# Designing a nanobody against a DUF2190 domain-containing protein

The target is a bacterial DUF2190 domain-containing protein.

Target sequence: MAGSAMTFTEVTYGTIKKIKAAWVSDDATGAVSGTTANYYDGRLIGAVTVPDGSAAPTDNYDIAVNDSDGVDVALGALADRDTMNTEYRAEASMAGVANSKLTIAVTNAGNSKKGALYLYIR

Starting nanobody, numbered sequentially along the chain: QVQLVESGGGLVQAGGSLRLSCAASGRTDSLYQMGWFRQAQGKEREFVATIYLKNDNAYYTNSVKGRFTISRDDATNTVYLQMNSLKPEDTAIYYCAALGRTSPYYEFTEDYINYWGQGTQVTVSS

Backbone model:
């Protein structure tokens, strides 16, 4: 029926928190979201979007990283992702996070598709 | 600050067609996504179809794929649901729904919808 899922894995290396969100989009809406268990304080210093090798999302799929105030702290840098490529976005396009969980939303990704998002916060 | 007004509902025989319209007015530049839900008597409101306003990509619940088509006219801020090969099971109140760009979840589910229309009745007789 739905089949959507988002699973978080987090590791801290010194001052850098690496957060992986592995996602599967819904079988009807082309979307999936999930919210981190932890609160973060710092700066989003980069992100990596990775389409799945066999169940790749539709081209130009969108990702937003929303704080508790509803602000996309990636500042739109993760919109229009290329289904053919792992893509990197650097800190210059991103914002700070203050005492907030993060809600990752993947949209327009196609039904029952997969990928990963990596966030780096310091 | 967005208003949604549906039209086009009515009574139709099985196998027939109807086209629903949803006109959006107000701060429509704030919208990210529009679509349709339906609620049959005694049932929960269920997702039918949605369209992303950026690129007109459309998504459908399985029971309507191949029969229903969602589209829009960005000049008039109107979204359409063309319903073909209608079945008695399609009988329901159809609600237009919209998500704004400030929605933190961006999922097209009842709990996250920012704006709802008043609904229009579709009745499919056998």
């Amino acid at each position: 029926m739905a089949g959507s899922a988002m699973t978080f894995t987090e590791v801290t290396y010194g001052t850098i928190k690496k957060i992986k969100a592995a996602w599967v989009s819904d079988d009807a809406t082309g979307a999936v979201s999930g919210t981190t268990a932890n609160y973060y304080d710092g700066r989003l210093i980069g992100a990596v979007t990775v389409p799945d090798g066999s169940a790749a999302p539709t081209d130009n799929y969108d990702i937003a990283v929303n704080d508790s105030d509803g602000v996309d702290v990636a500042l739109g840098a993760l919109a229009d992702r290329d289904t053919m490529n792992t893509e990197y976005r650097a800190e210059a396009s991103m914002a700070g996070v203050a005492n907030s969980k993060l809600t990752i939303a993947v949209t327009n990704a196609g039904n029952s598709k997969k990928g990963a998002l990596y966030l780096y916060i310091r | 600050q967005v208003q949604l007004v549906e039209s086009g509902g009515g009574l139709v025989q099985a196998g027939g067609s109807l086209r629903l319209s949803c006109a959006a007015s107000g701060r429509t530049d704030s919208l990210y996504q529009m679509g349709w839900f339906r609620q049959a008597q005694g049932k929960e409101r269920e997702f039918v179809a949605t369209i992303y306003l950026k690129n007109d990509n459309a998504y459908y619940t399985n029971s309507v794929k191949g029969r229903f088509t969602i589209s829009r006219d960005d000049a008039t801020n109107t979204v359409y649901l063309q319903m073909n090969s209608l079945k008695p099971e399609d009988t329901a109140i159809y609600y237009c729904a919209a998500l704004g760009r400030t929605s933190p979840y961006y999922e097209f589910t009842e709990d996250y919808i920012n704006y709802w229309g008043q609904g229009t009745q579709v009745t499919v007789s056998s």

All structures and effects on binding described here are computational predictions, not measurements.

## Trial 1: Position 54

With tyrosine in place of the nanobody's Lys54, the design comes out far behind the start in the prediction. This CDR2 lysine forms salt bridges with the target's Asp62 and Asp80, and the variant has no reliable pose. A neutral ring cannot balance those carboxylates, so the lost charge is the likely cause.

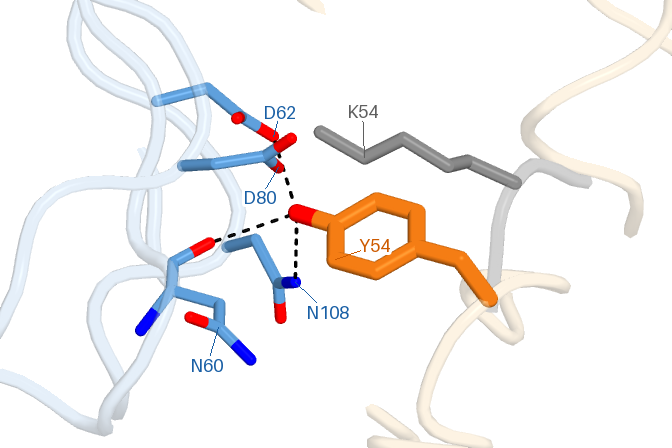
Tyrosine in place of Lys54 near target Asp62 and Asp80, with the old side chain gray, the new one orange and target residues blue. Only one of the repeated predictions is pictured each time, with dashes for its possible hydrogen bonds; the description keeps to bonds found in a majority of the models.

## Trial 2: Positions 52 and 54

Threonine in place of Tyr52 and glutamine in place of Lys54 also come out far behind. In CDR2, Tyr52 lies against the target's Thr107 and Asn108 and hydrogen-bonds to the latter's backbone. Threonine has much less reach, and glutamine again removes the charge at 54. Either could explain why the complex becomes uncertain.

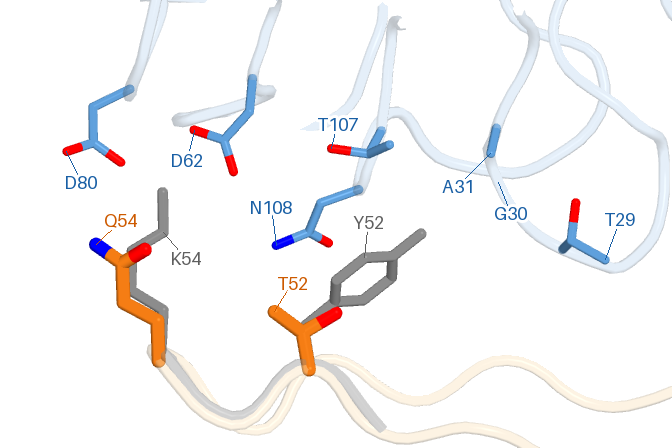
Threonine at 52 and glutamine at 54, overlaid on the earlier pose near target Asp62, Asp80, Thr107 and Asn108.

## Trial 3: Positions 105 and 106

In CDR3, tryptophan in place of Tyr105 and aspartate in place of Tyr106 fall far behind in the prediction. Tyr105 rests on the target's Thr103, and Tyr106 on its Ala64 and Thr107. No convincing pose emerges. Extra bulk or a charge against this uncharged patch could be responsible, but the substitutions cannot be separated.

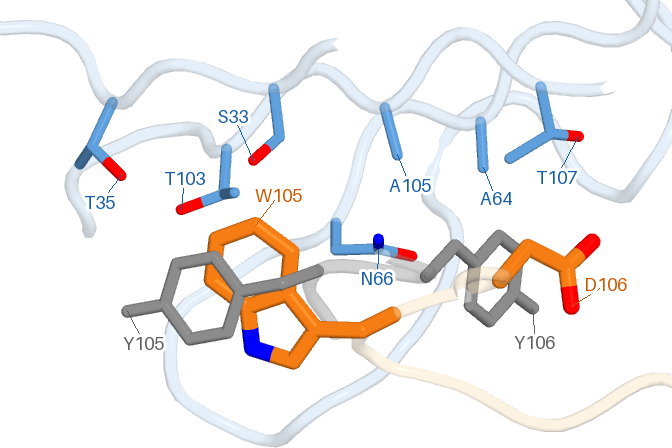
Tryptophan at 105 and aspartate at 106, near target Ala64, Thr103 and Thr107.

## Trial 4: Positions 32 and 104

The nanobody comes out behind with tryptophan in place of Tyr32 and leucine in place of Pro104. Tyr32, in CDR1, hydrogen-bonds to the target's Asp62 and Thr107, while Pro104, in CDR3, packs against the target's Asn66 and bonds to it through its own backbone. Losing the hydroxyl or the proline's rigidity might account for the unreliable placement.

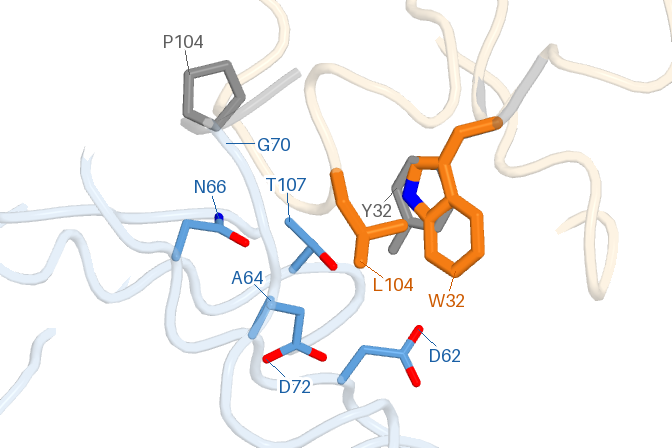
Tryptophan at 32 and leucine at 104, overlaid on the earlier pose near target Asp62, Asn66 and Thr107.

## Trial 5: Position 32

Glutamate in place of Tyr32, this time alone, comes out behind in the prediction. The pose is again uncertain. Tyrosine can donate a hydrogen bond to the target's Asp62, whereas glutamate normally cannot and would bring a like charge nearby. Both replacements tried here lack the phenolic hydroxyl, which suggests that it matters.

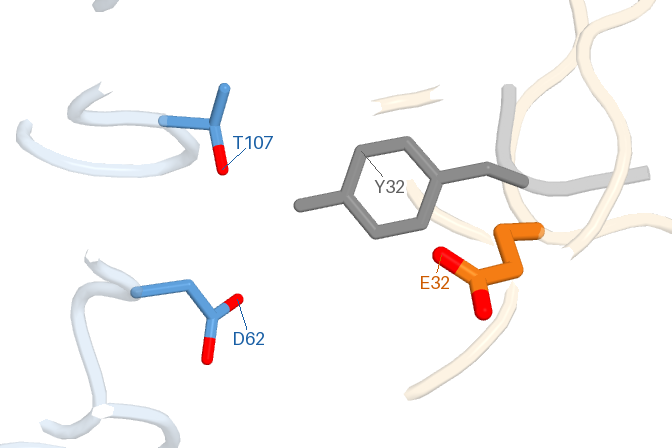
Glutamate in place of Tyr32, with target Asp62 and Thr107.

## Trial 6: Position 59

Threonine in place of Tyr59 puts the design far behind. This CDR2 tyrosine packs against the target's Thr29, Gly30, Asn108 and Gly110, hydrogen-bonding to Asn108 and the Gly110 backbone. Glycines leave backbone exposed for a flat ring to cover. Threonine keeps a hydroxyl but is probably too short to span this surface, and no dependable pose results.

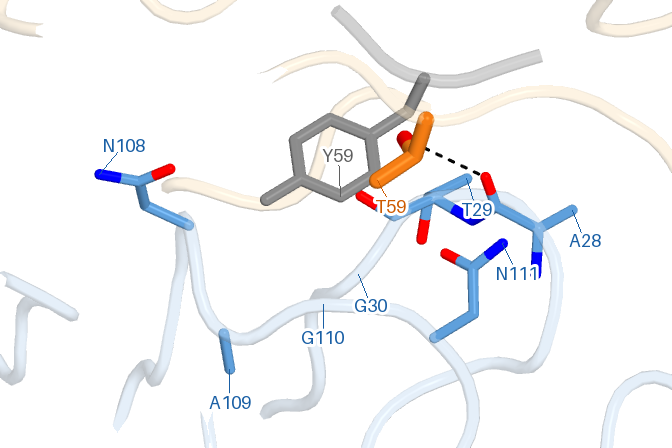
Threonine in place of Tyr59, near target Thr29, Gly30, Asn108 and Gly110.

## Trial 7: Position 106

Valine in place of Tyr106 comes out far ahead in the prediction and gives the new working design. Where tyrosine packed on the target's Ala64 and Thr107, valine only grazes its Asn66, Ala105 and Thr107. The nanobody's Lys54 gains a hydrogen bond to the target's Asn60 backbone, while framework Phe47 loses touch with the target's Ala28.

Valine's own contacts hardly explain so large a gain. Perhaps the ring crowded these strands, and a compact, uncharged side chain lets the surrounding loops settle.

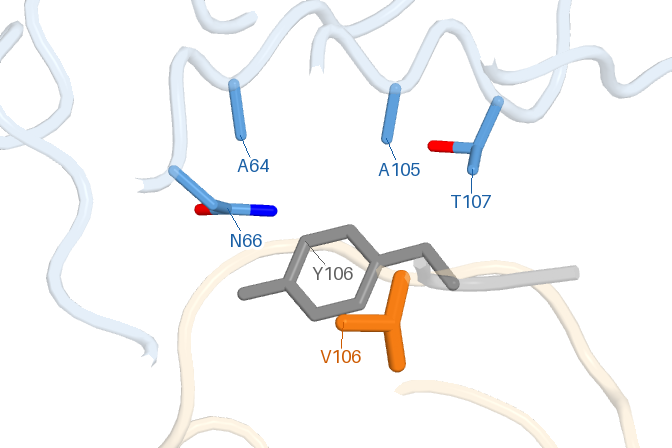
Valine in place of Tyr106, with target Ala64, Asn66, Ala105 and Thr107.

## Trial 8: Positions 59 and 105

Histidine in place of Tyr59 and isoleucine in place of Tyr105 come out far behind the working design. Tyr59 now also touches the target's Asn111, and Tyr105 lies against its Asp62, Ala64 and Ala79. Histidine has less reach than tyrosine and isoleucine lacks its flat face, so either might underlie the loss of a credible pose.

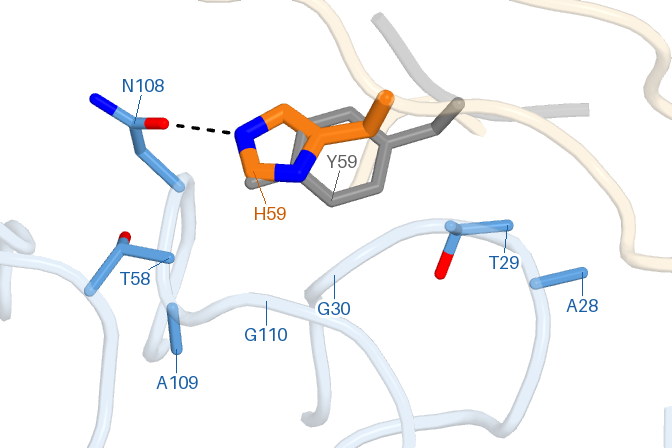
Histidine in place of Tyr59, near target Thr29, Gly30, Asn108 and Gly110.

## Trial 9: Position 52

With phenylalanine in place of Tyr52, the nanobody falls far behind in the prediction. The ring that covered the target's Thr107 and Asn108 remains, yet the complex cannot be placed reliably. Only the hydroxyl is gone, so it appears important, whether for bonding to the Asn108 backbone or for its general fit in these polar surroundings.

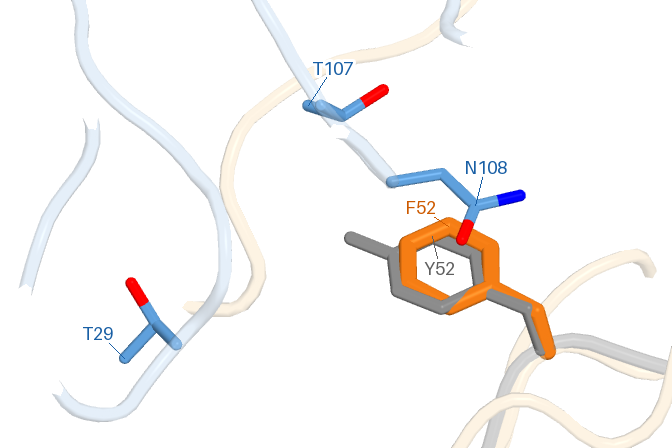
Phenylalanine in place of Tyr52, with target Thr29, Thr107 and Asn108.

## Trial 10: Positions 59 and 105

Glutamate in place of Tyr59 and methionine in place of Tyr105 likewise come out far behind. Flexible chains replace the rings lying on the target's Gly30 and Gly110 region and beside its Asp62 and Ala79, and the pose is doubtful. Since altering 59 alone has already been costly, this says little about methionine at 105.

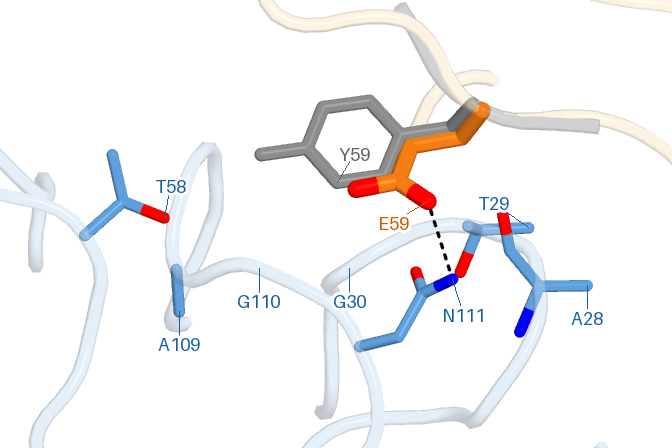
Glutamate in place of Tyr59, near target Thr29, Gly30, Gly110 and Asn111.

## Trial 11: Positions 99 and 101

Isoleucine in place of Leu99 and glycine in place of Arg101 come out ahead in the prediction, and both enter the working design. Neither CDR3 position holds a steady target contact before or after. Elsewhere, the nanobody's Lys54 gains packing on the target's Asn60, while its Glu107 loses packing on the target's Ala31 and a hydrogen bond to the Ser33 backbone. An effect on loop shape is plausible, but the contacts do not explain the gain.

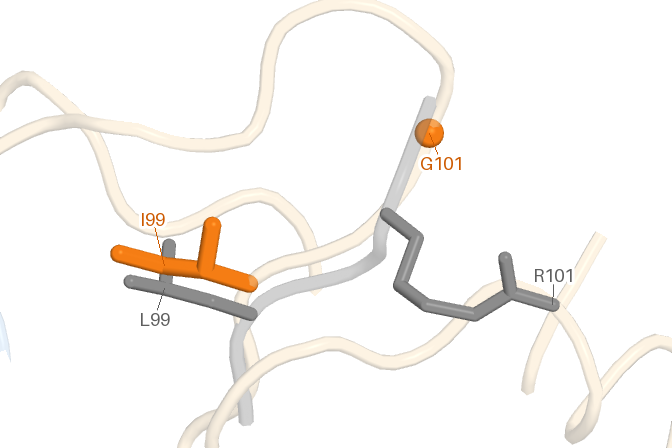
Isoleucine at 99 and glycine at 101, with no target residue close enough to draw.

## Trial 12: Positions 52 and 103

The design comes out far behind with glycine in place of Tyr52 and phenylalanine in place of Ser103. Glycine removes the whole side chain lying on the target's Thr107 and Asn108. Ser103, in CDR3, only brushes the target loop from Gly70 to Asp72. Given the sensitivity of 52, glycine could explain the uncertain pose, leaving phenylalanine's effect unknown.

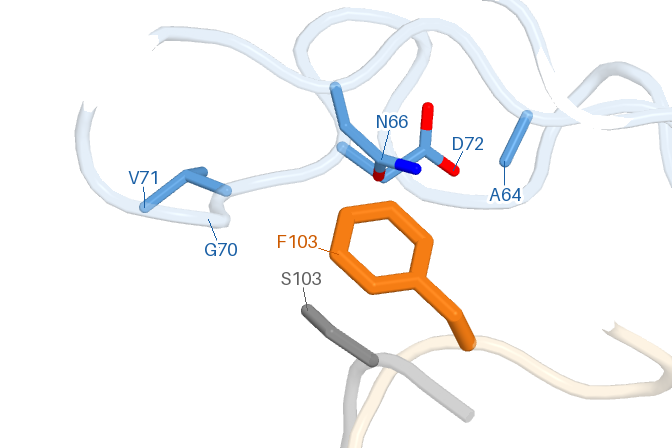
Phenylalanine in place of Ser103, overlaid on the earlier pose near target Gly70, Val71 and Asp72.

## Trial 13: Positions 31 and 107

Isoleucine in place of Leu31 and proline in place of Glu107 come out about level in the prediction, so the working design stands. Position 31, in CDR1, makes no steady contact either way. In CDR3, Glu107 packs on the target's Val32 and Ser33 and hydrogen-bonds to Ser33; proline simply packs on Ala31 and Ser33.

The nanobody's Phe47 regains the target's Ala28, while its Tyr32 stops packing on Asp62 and its Lys54 lets go of Asn60. The glutamate's charge and hydrogen bond seem dispensable, at least in this pairing.

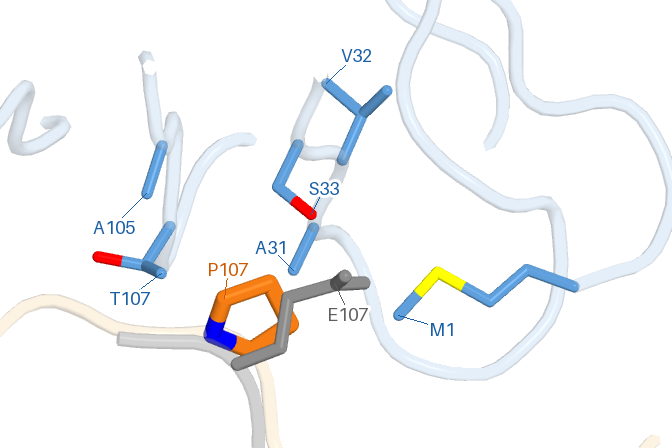
Proline in place of the nanobody's Glu107, near target Ala31, Val32 and Ser33.

## Trial 14: Positions 55 and 59

Tyrosine in place of Asn55 and phenylalanine in place of Tyr59 land far behind in the prediction. Both original CDR2 residues hydrogen-bond to the target's Asn108, and Tyr59 also bonds to the Gly110 backbone. The variant has no trustworthy pose, perhaps because this polar network is disrupted, though neither substitution is tested alone.

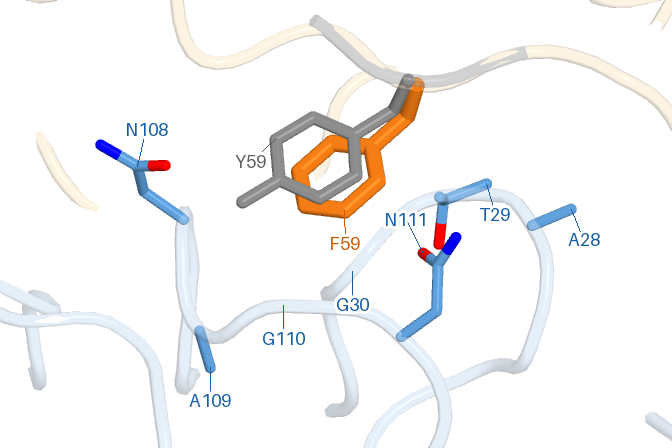
Phenylalanine in place of Tyr59, overlaid on the earlier pose near target Asn108 and Gly110.

## Trial 15: Positions 33 and 103

With serine in place of Gln33 and phenylalanine in place of Ser103, the nanobody comes out ahead, and the working design takes both. Position 33, in CDR1, has no steady target contact with either residue. Phe103 packs against the target's Val71 and Asp72, which serine merely skimmed. Covering the valine with a ring is a plausible benefit, although Ser33 may contribute indirectly.

The nanobody's Glu107 recovers the target's Ala31, and its Tyr105 leaves Ala64. Its Tyr52 loses the hydrogen bond to the target's Asn108 backbone, so that particular bond is apparently not essential.

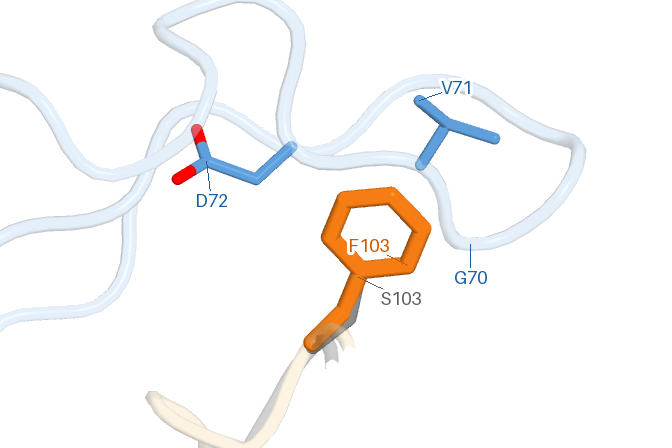
Phenylalanine in place of Ser103, with target Gly70, Val71 and Asp72.

## Trial 16: Position 52

Leucine in place of Tyr52 comes out far behind in the prediction. Leucine still touches the target's Asn108 but no longer its Thr107. Other contacts go too: the nanobody's Lys54 packing on Asn60, its Asn55 bond to Asn108 and its Glu107 packing on the target's Ser33. Together with the phenylalanine result, this suggests that the complete tyrosine helps position the wider interface.

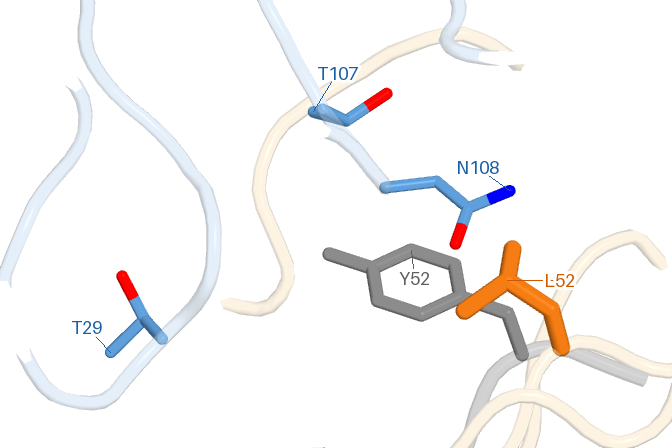
Leucine in place of Tyr52, with target Thr29, Thr107 and Asn108.

## Trial 17: Positions 59 and 103

Histidine in place of Tyr59 and leucine in place of Phe103 come out far behind, and the working design is unchanged. The substitutions shorten the side chain bonding to the target's Asn108 and Gly110 and remove the ring from its Val71 and Asp72. No reliable pose is found. Every variant lacking Tyr59 has fared similarly, so leucine cannot be judged separately.

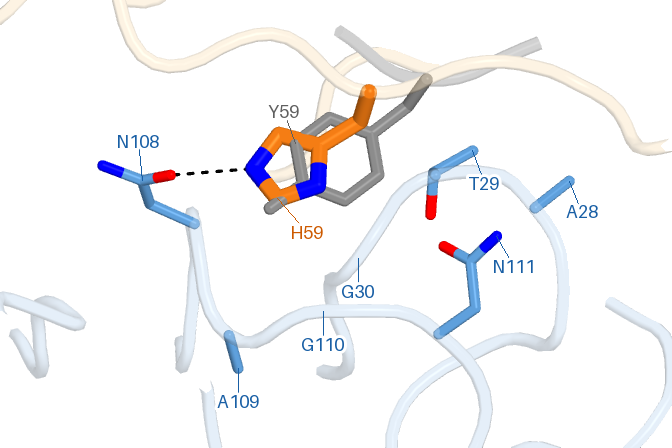
Histidine in place of Tyr59, near target Thr29, Gly30, Asn108 and Gly110.

## What the predictions favor

The best design overall is that of trial 15, carrying Ser33, Ile99, Gly101, Phe103 and Val106. It comes out far ahead of the start in the prediction, with a confidently modelled interface.

Final sequence: QVQLVESGGGLVQAGGSLRLSCAASGRTDSLYSMGWFRQAQGKEREFVATIYLKNDNAYYTNSVKGRFTISRDDATNTVYLQMNSLKPEDTAIYYCAAIGGTFPYVEFTEDYINYWGQGTQVTVSS

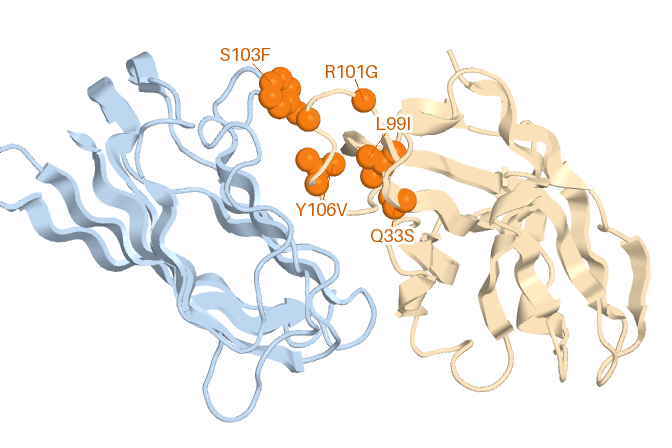
The final complex, with the target pale blue, the nanobody pale orange and side chains that differ from the start as orange spheres.

The predictions favor a polar, aromatic anchor in CDR2: Tyr59 across the target's Thr29, Gly30, Asn108 and Gly110, Tyr52 against its Thr107 and Asn108, and a positive Lys54 facing its Asp62 and Asp80. In CDR1, Tyr32 supplies a hydroxyl for the target's Asp62 and Thr107. The nanobody's Asn55 and Asn57 also bond to the target's Asn108, and framework Phe47, Tyr60 and Lys65 meet the target loop from Asp27 to Thr29, though none of these is tested alone.

CDR3 offers more room for change. The clearest predicted gain comes from a compact, nonpolar valine at 106. A ring at 103 appears to suit the target's Val71, but its benefit, like those of Ser33, Ile99 and Gly101, is seen only in a pair. Tyr105 remains against the target's Asp62 and Ala79, and position 107 accepts glutamate or, in the pairing tried, proline.

The predictions argue against removing the charge at 54, placing an acid at 32, restoring the bulky tyrosine at 106, or replacing Tyr52 or Tyr59. At 52, even phenylalanine is a poor substitute.